Designing a minibinder against a Roadblock/LAMTOR2 domain protein

The target is a Roadblock/LAMTOR2 domain-containing protein from Saprolegniaceae.

Target sequence: MAVSSWDEASLPWAKFVEDLRVTGSHGPMFAGIIVFNPQGTVLHEEGWFNTTDAASKAALFAASTDDAMAISTIALGSDAFQVVRNDFGNLGAVGRHQRTGLLTQRSRIGVVATVIAWPHRLTTTWATMEAFGHRLRSAS

Starting binder sequence: SQEIEDFIESLFEKELDPKEIKKAVQEFASRVSDEDFEAEIEKEAEKVYEKYAKGDDEKEDYFYFIKQLLDFYVFQLLQQ

A model of the two together, with the target as the first chain:
Amino acid sequence: MAVSSWDEASLPWAKFVEDLRVTGSHGPMFAGIIVFNPQGTVLHEEGWFNTTDAASKAALFAASTDDAMAISTIALGSDAFQVVRNDFGNLGAVGRHQRTGLLTQRSRIGVVATVIAWPHRLTTTWATMEAFGHRLRSAS
Amino acid sequence: SQEIEDFIESLFEKELDPKEIKKAVQEFASRVSDEDFEAEIEKEAEKVYEKYAKGDDEKEDYFYFIKQLLDFYVFQLLQQ
């Protein structure tokens, strides 16, 4: 049984993660959600991320916090995600093999990353993640 | 249109990296005066899928990868 754990320091994140549980015409918009604190410690993981290894999660965090914006490929969940947009750590990427997309939003209190799977598309979910990121950054 | 179909076939065949695909999309978009560009891309991409990728798991995965890149770069161009 995979169980998300929240400690007291993580309570604000529970409310933010609930905002990502958006349901569209094809079911939940995000197949996976992961939350990192500013040091890269996983505070929450669900769905698609429950089966990813620690090295993959560390690579994702590193890419999301790379101030040089030099990382162009993220090895994650037995796939390679090609970064197609990087707005100062807010990433959009396309998975090579599993018909997936990866979206991240960076803030002072950490990083939130989500995975989408077909039929959800990067083009239709990008705006949702940007709006979430603006709310996150404004409240933190 | 045949121009859009040929363009999509070229992306599928060449195994370009994302930056090369972005450049190709920008150059192609500057040449095409199609008011329904996104809708034509969807229509012509389905033809390429049916002709070359359907029924082959590896080619289907690559097609969807290319299609997501194409769609995202077109989306970015239309946002200015």
């Amino acid at each position: 049984m995979a169980v998300s754990s929240w400690d007291e320091a993580s309570l604000p994140w529970a409310k933010f993660v609930e905002d990502l549980r958006v349901t569209g015409s094809h079911g939940p918009m995000f197949a996976g959600i992961i939350v990192f604190n500013p040091q890269g410690t996983v505070l929450h993981e669900e769905g698609w991320f429950n089966t990813t290894d620690a090295a993959s999660k560390a690579a994702l965090f590193a890419a999301s916090t790379d101030d040089a914006m030099a990382i162009s490929t993220i090895a994650l969940g037995s796939d390679a995600f090609q970064v197609v947009r990087n707005d100062f750590g807010n990433l959009g990427a396309v998975g090579r093999h599993q018909r997936t997309g990866l979206l991240t939003q960076r803030s002072r209190i950490g990083v939130v990353a989500t995975v989408i799977a077909w039929p959800h598309r990067l083009t239709t979910t990008w705006a949702t993640m940007e709006a979430f990121g603006h709310r996150l950054r404004s409240a933190s | 249109s045949q121009e859009i179909e040929d363009f999509i076939e070229s992306l599928f065949e060449k195994e370009l990296d994302p930056k090369e695909i972005k450049k190709a999309v920008q150059e192609f978009a500057s040449r095409v005066s199609d008011e329904d560009f996104e809708a034509e891309i969807e229509k012509e991409a389905e033809k390429v899928y049916e002709k070359y990728a359907k029924g082959d798991d590896e080619k289907e995965d690559y097609f969807y990868f290319i299609k997501q890149l194409l769609d995202f770069y077109v989306f970015q161009l239309l946002q200015q």

All structures and binding effects described here are computed, not measured.

The first variant puts leucine in place of the binder's Glu60, arginine in place of Gln68 and alanine in place of Gln79, and the result is a large predicted loss. Leu60 still touches the target's Arg99 but cannot keep the glutamate's salt bridge to it. Arg68 finds hydrogen bonds to the target backbone at Arg99 and His120, while Ala79 gives up a faint contact with the target's Arg85. Removing a negative charge and adding a positive one near Arg99 may be the problem, though the swaps cannot be judged separately. The starting design remains the running best.

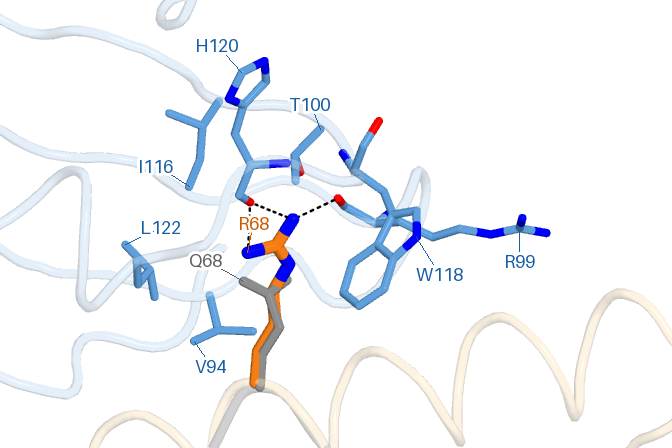
Arginine in place of Gln68 near the target's Val94, Arg99, Thr100 and His120, with the old side chain gray, the new one orange and target residues blue. The close-ups each come from a single predicted structure, whose polar contacts are dashed; a bond that most other predictions lack is treated as absent in the text.

Glutamate in place of the binder's Tyr64 also brings a large predicted loss. The tyrosine lies against the target's Arg99 and Trp118, and without it the model cannot place the binder reliably. A negative charge might seem a good match for arginine, but the broad aromatic face probably matters more here.

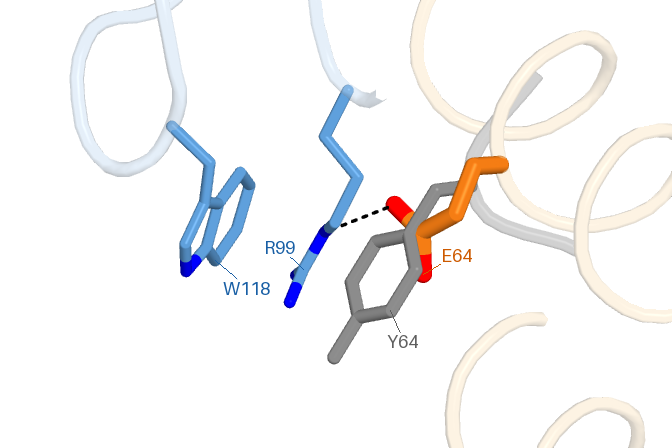
Glutamate in place of Tyr64, with the target's Arg99 and Trp118.

With glutamate in place of the binder's Asp61, the design makes a large predicted gain. The aspartate touches the target's His97 and forms a salt bridge with Arg99. The glutamate gives up that bridge but hydrogen-bonds to His97, and elsewhere the binder's Phe75 gains contact with the target's Trp126 while Phe65 loses Gly95. The bond to His97 may be what helps, although such modest changes do not fully explain the size of the gain. This variant becomes the running best.

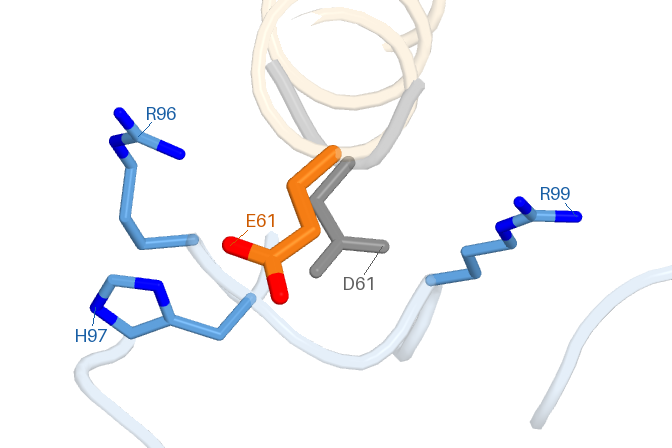
Glutamate in place of Asp61, beside the target's Arg96, His97 and Arg99.

Leucine in place of the binder's Gln76 gives a predicted loss. The glutamine only grazes the target's Val84 and Arg85, whereas leucine rests against Arg85. Closer contact does not pay, perhaps because a polar side chain is a better neighbor for this charged residue. Gln76 stays.

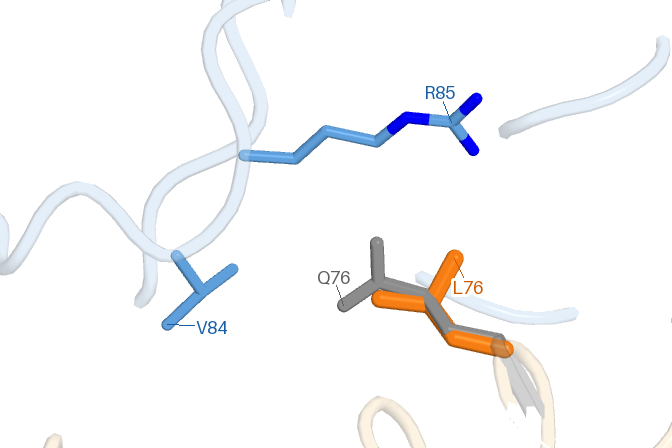
Leucine in place of Gln76, near the target's Val84 and Arg85.

The prediction is essentially unchanged by methionine in place of the binder's Leu69. Leucine touches the target's Val94, and the longer methionine reaches Val84 as well. Both are flexible nonpolar side chains that appear to suit these strand valines about equally, and the running best keeps leucine.

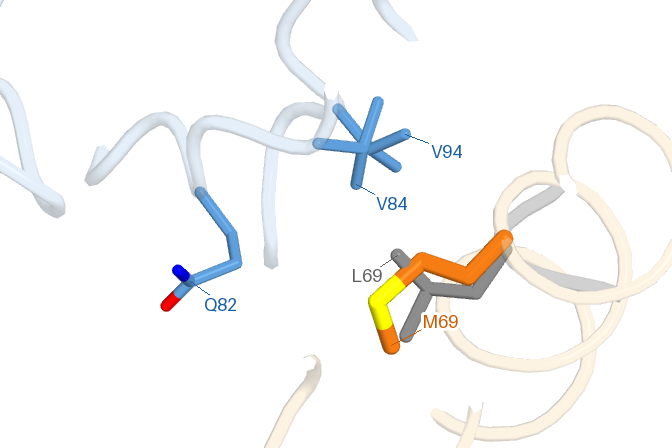
Methionine in place of Leu69, with the target's Gln82, Val84 and Val94.

Glutamine in place of the binder's Tyr64 produces a large predicted loss. It touches the same target residues as the tyrosine, Arg99 and Trp118, so the identity of its neighbors does not explain the result. Since both an acid and a neutral amide fare badly here, the likely need is for the ring itself, which offers a flat surface to the arginine.

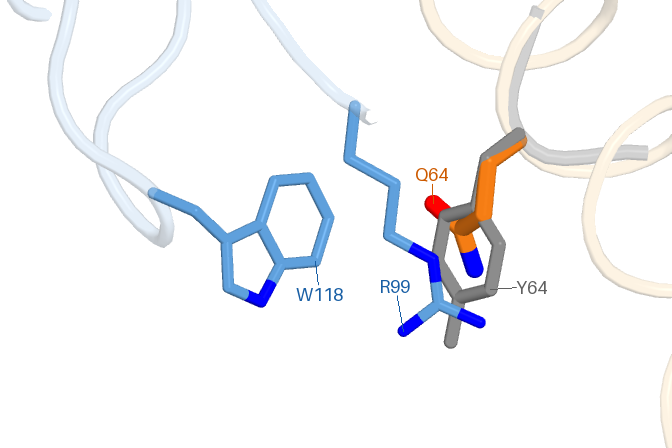
Glutamine in place of Tyr64, with the target's Arg99 and Trp118.

Combining leucine in place of the binder's Glu60, leucine in place of Phe65 and tyrosine in place of Phe72 leads to a large predicted loss. No dependable bound arrangement emerges. In the running best, Glu60 pairs with the target's Arg99, Phe65 covers Gln82, Val94 and Arg96, and Phe72 sits among Val84, Arg85, Leu122 and Trp126. The swaps remove a charge, shrink one broad contact and add a hydroxyl to another, and any of these could be responsible.

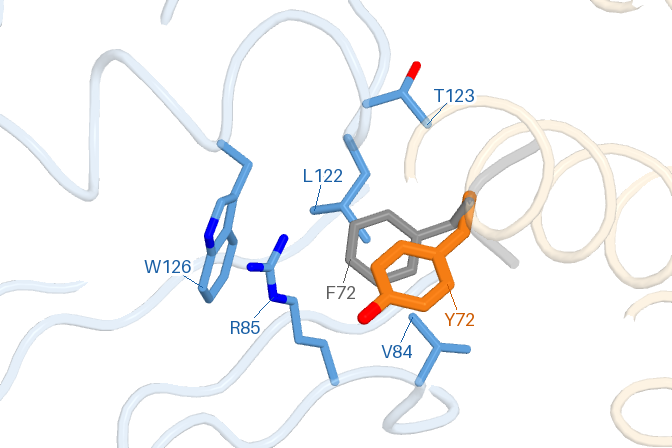
Tyrosine in place of Phe72, among the target's Val84, Arg85, Leu122, Thr123 and Trp126.

A large predicted loss also follows from tryptophan in place of the binder's Glu61. The glutamate hydrogen-bonds to the target's His97, but with tryptophan the binder's placement becomes uncertain. This position faces a polar, positively charged loop, which probably suits a compact acid much better than a bulky ring. Glu61 is retained.

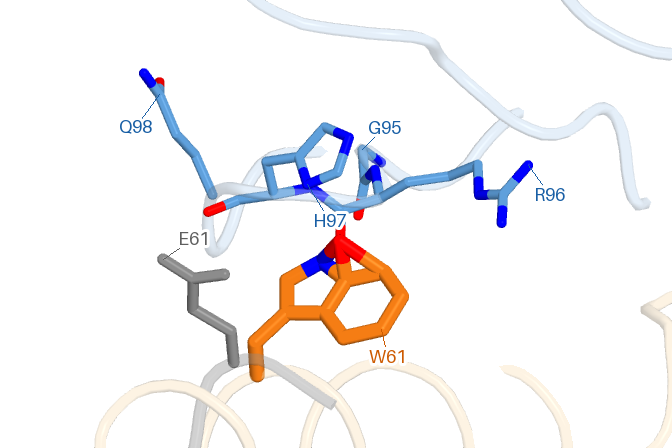
Tryptophan in place of Glu61, beside the target's Gly95, Arg96, His97 and Gln98.

Aspartate in place of the binder's Gln68 yields a predicted gain. The glutamine lies against the target's Val94, while the aspartate forms a salt bridge with Arg99. The binder's Glu60 loses its own bridge to that arginine, Tyr64 loses contact with the target's Trp118, and Phe65 regains Gly95. Arg99 thus changes partners, and the outcome suggests that position 68 is the better place from which to meet its charge. The running best now carries Asp68 along with Glu61.

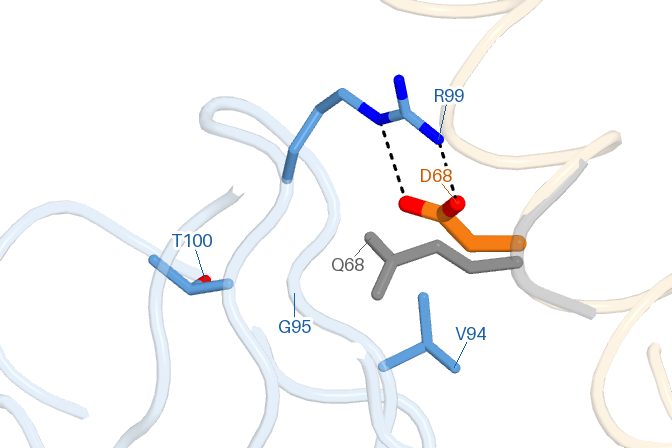
Aspartate in place of Gln68, with the target's Val94, Gly95, Arg99 and Thr100.

On this new background, leucine in place of the binder's Gln76 again gives a predicted loss. It now touches the target's Trp126 as well as Arg85, and the binder's Phe72 trades Arg85 for Gly92 and Val94. The added nonpolar contact brings no benefit, which strengthens the inference that position 76 is better left polar.

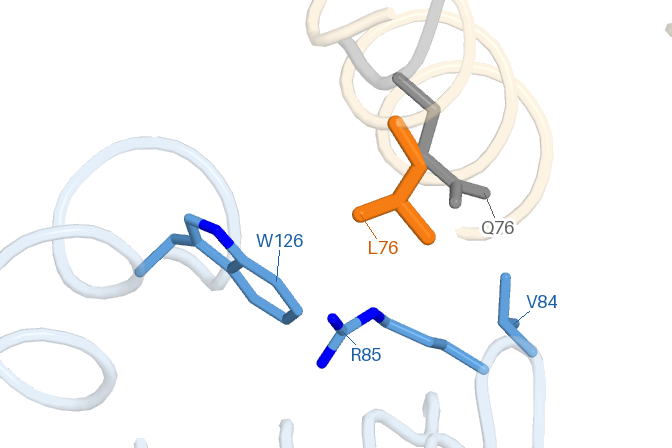
Leucine in place of Gln76, with the target's Val84, Arg85 and Trp126.

Aspartate in place of the binder's Pro18, aspartate in place of Glu61 and alanine in place of Tyr62 together make a predicted gain. Asp18 keeps the proline's contact with the target's Gln82 and adds a salt bridge to Arg96. Tyr62 formerly leaned on that arginine, and the small alanine hardly reaches it, possibly leaving room for the new pairing. Asp61 keeps the hydrogen bond to the target's His97 and adds one to the backbone of Gln98. The binder's Lys22 also gains hydrogen bonds to the target's Gln82 and the backbone of Ser72.

No single swap can take the credit. Position 61 has returned to its starting residue, yet now makes the His97 bond that it originally lacked, so the best length for this acid may depend on its surroundings. All three swaps enter the running best.

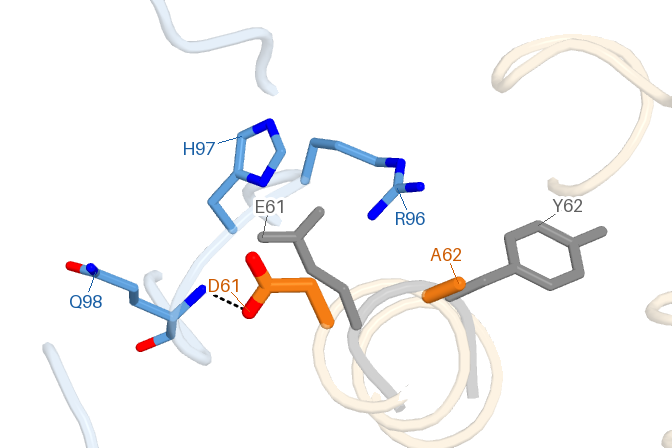
Aspartate in place of Glu61 and alanine in place of Tyr62, with the target's Arg96, His97 and Gln98.

Glutamate in place of Ala45, in the binder's third helix, results in a predicted loss. Neither residue makes lasting contact with the target, so the effect is presumably indirect. The binder's Asp68 loses its salt bridge with the target's Arg99, which returns to Glu60, and Asp61 loses its bond to the Gln98 backbone. A larger, charged side chain may disturb how the binder's helices fit together. Ala45 stays.

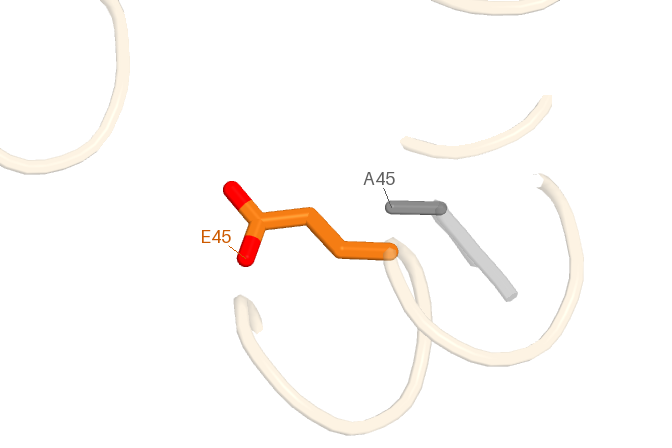
Glutamate in place of Ala45, with no target residue close enough to be drawn.

The next variant has arginine in place of the binder's Lys19, methionine in place of Phe65 and valine in place of Phe72, and it suffers a large predicted loss. Met65 keeps the target's Arg96 but loses Gln82, Val94 and Gly95. Val72 keeps Val84 and Leu122 but no longer reaches Arg85 or Trp126. Position 19 is marginal to the interface with either residue. The smaller footprint at 65 and 72 is the likeliest cause, though the effects cannot be separated, and none of the swaps is kept.

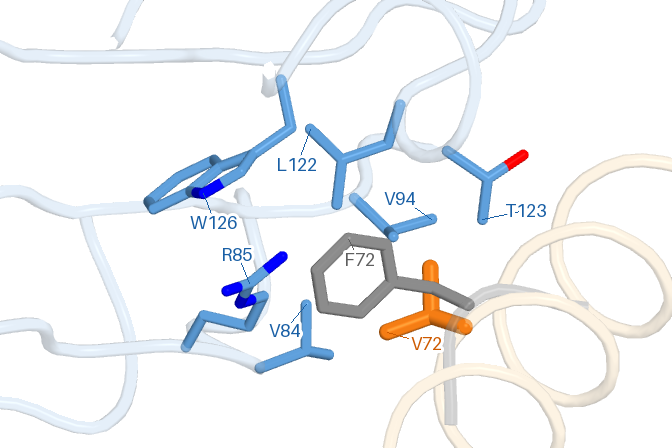
Valine in place of Phe72, among the target's Val84, Arg85, Val94, Leu122, Thr123 and Trp126.

Leucine in place of Phe12, in the binder's first helix, makes no appreciable difference to the prediction. Neither side chain engages the target, and the position stays nonpolar. A salt bridge appears between the binder's Asp61 and the target's Arg96 without evident benefit, so the running best stands.

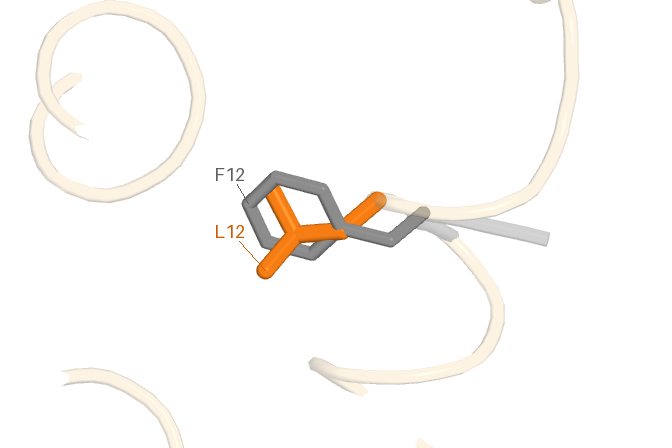
Leucine in place of Phe12, with no target residue close enough to be drawn.

Lysine in place of the binder's Glu5 is likewise neutral in the prediction. This position is also away from the interface, which probably explains why even a reversal of charge is tolerated. The swap is not carried forward.

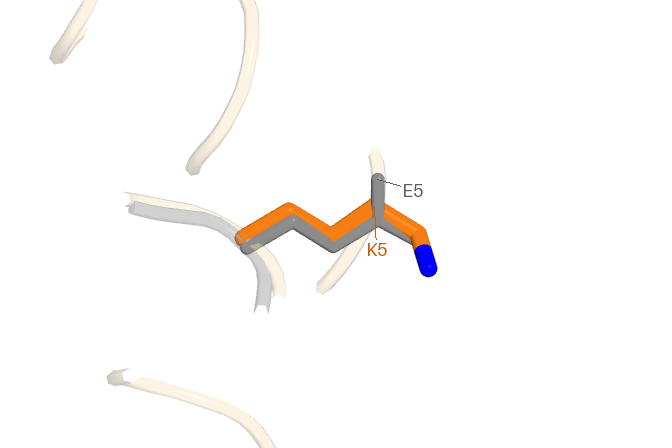
Lysine in place of Glu5, with no target residue close enough to be drawn.

Tyrosine in place of the binder's Leu69 causes a large predicted loss. The ring reaches beyond the target's Val94 to Gln82 and Val84, but nearby contacts suffer. The binder's Lys22 loses a hydrogen bond to the backbone of the target's Val83, Asp61 loses its bond to Gln98, and Phe65 leaves Gly95. Since flexible methionine is tolerated here, the rigid, hydroxyl-bearing ring probably crowds the site. Leu69 stays.

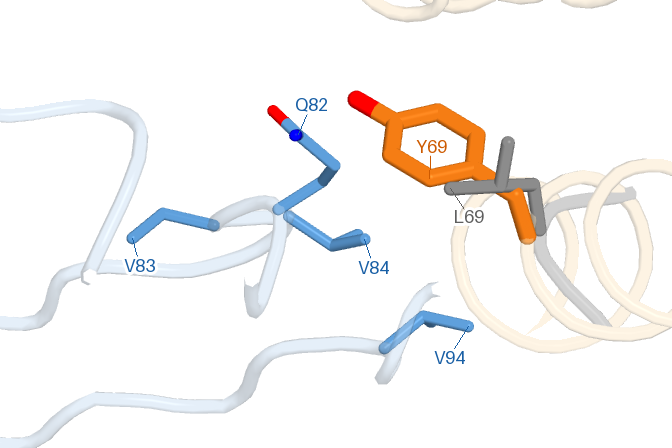
Tyrosine in place of Leu69, with the target's Gln82, Val83, Val84 and Val94.

Tryptophan in place of the binder's Phe72 leaves the prediction about level. It keeps the contacts with the target's Val84, Arg85, Leu122 and Trp126 and adds Thr123, but the binder's Phe75 loses Trp126 and Gln76 loses Arg85. The larger ring seems to gain about as much as it costs its neighbors, and phenylalanine is retained.

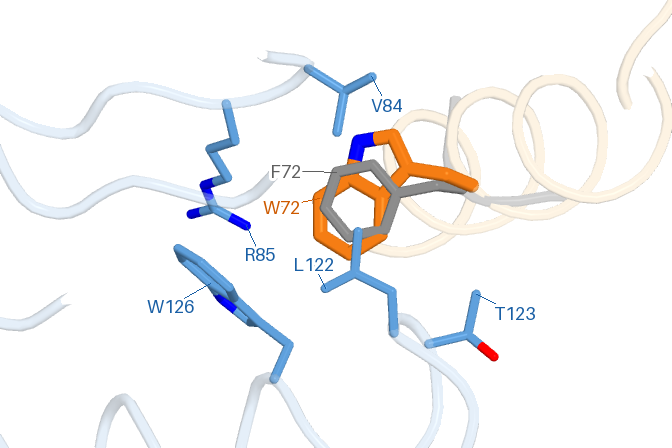
Tryptophan in place of Phe72, among the target's Val84, Arg85, Leu122, Thr123 and Trp126.

The best design overall differs from the start by aspartate in place of Pro18, alanine in place of Tyr62 and aspartate in place of Gln68. It represents a large predicted gain, and its interface is modelled with confidence.

Final binder sequence: SQEIEDFIESLFEKELDDKEIKKAVQEFASRVSDEDFEAEIEKEAEKVYEKYAKGDDEKEDAFYFIKDLLDFYVFQLLQQ

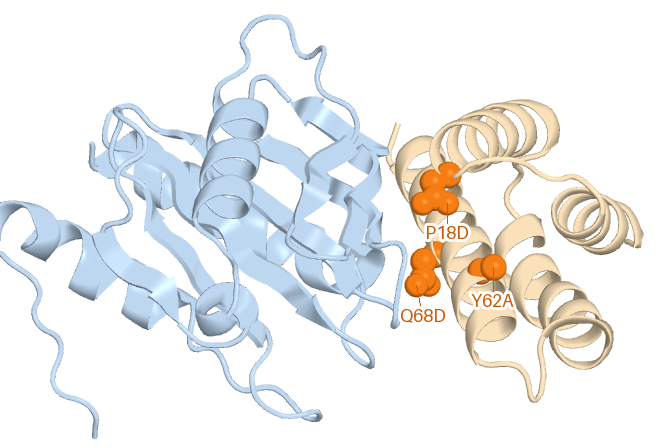
The whole final complex, with the target pale blue, the binder pale orange and side chains that differ from the start as orange spheres.

Against this target, the predictions favor a nonpolar core on the binder's fourth helix, bordered by acids that meet the target's arginines. Phe65, Leu69, Phe72 and Tyr73 cover the strand surface around the target's Val84 and Val94, while Phe72 and Phe75 extend to the helix bearing Leu122, Thr123 and Trp126. Position 72 accepts phenylalanine or tryptophan, position 69 accepts leucine or methionine, and position 64 appears to need its aromatic ring against the target's Arg99. The favored polar pattern pairs the binder's Asp68 with Arg99, Asp71 with Arg121, Asp18 with Arg96 and an acid at 61 with His97. A small residue at 62 accompanies this arrangement, and the binder's Lys22 supplies hydrogen bonds around the target's Gln82.

The predictions argue against glutamate or glutamine at binder position 64, tryptophan at 61, tyrosine at 69, leucine at 76 and glutamate at 45. Shrinking the rings at 65 and 72 and placing arginine at 68 also look unfavorable, though these were tested only alongside other swaps. Touching more of the target is not enough for a predicted gain, which comes here from matching charges and hydrogen bonds while the aromatic core stays intact.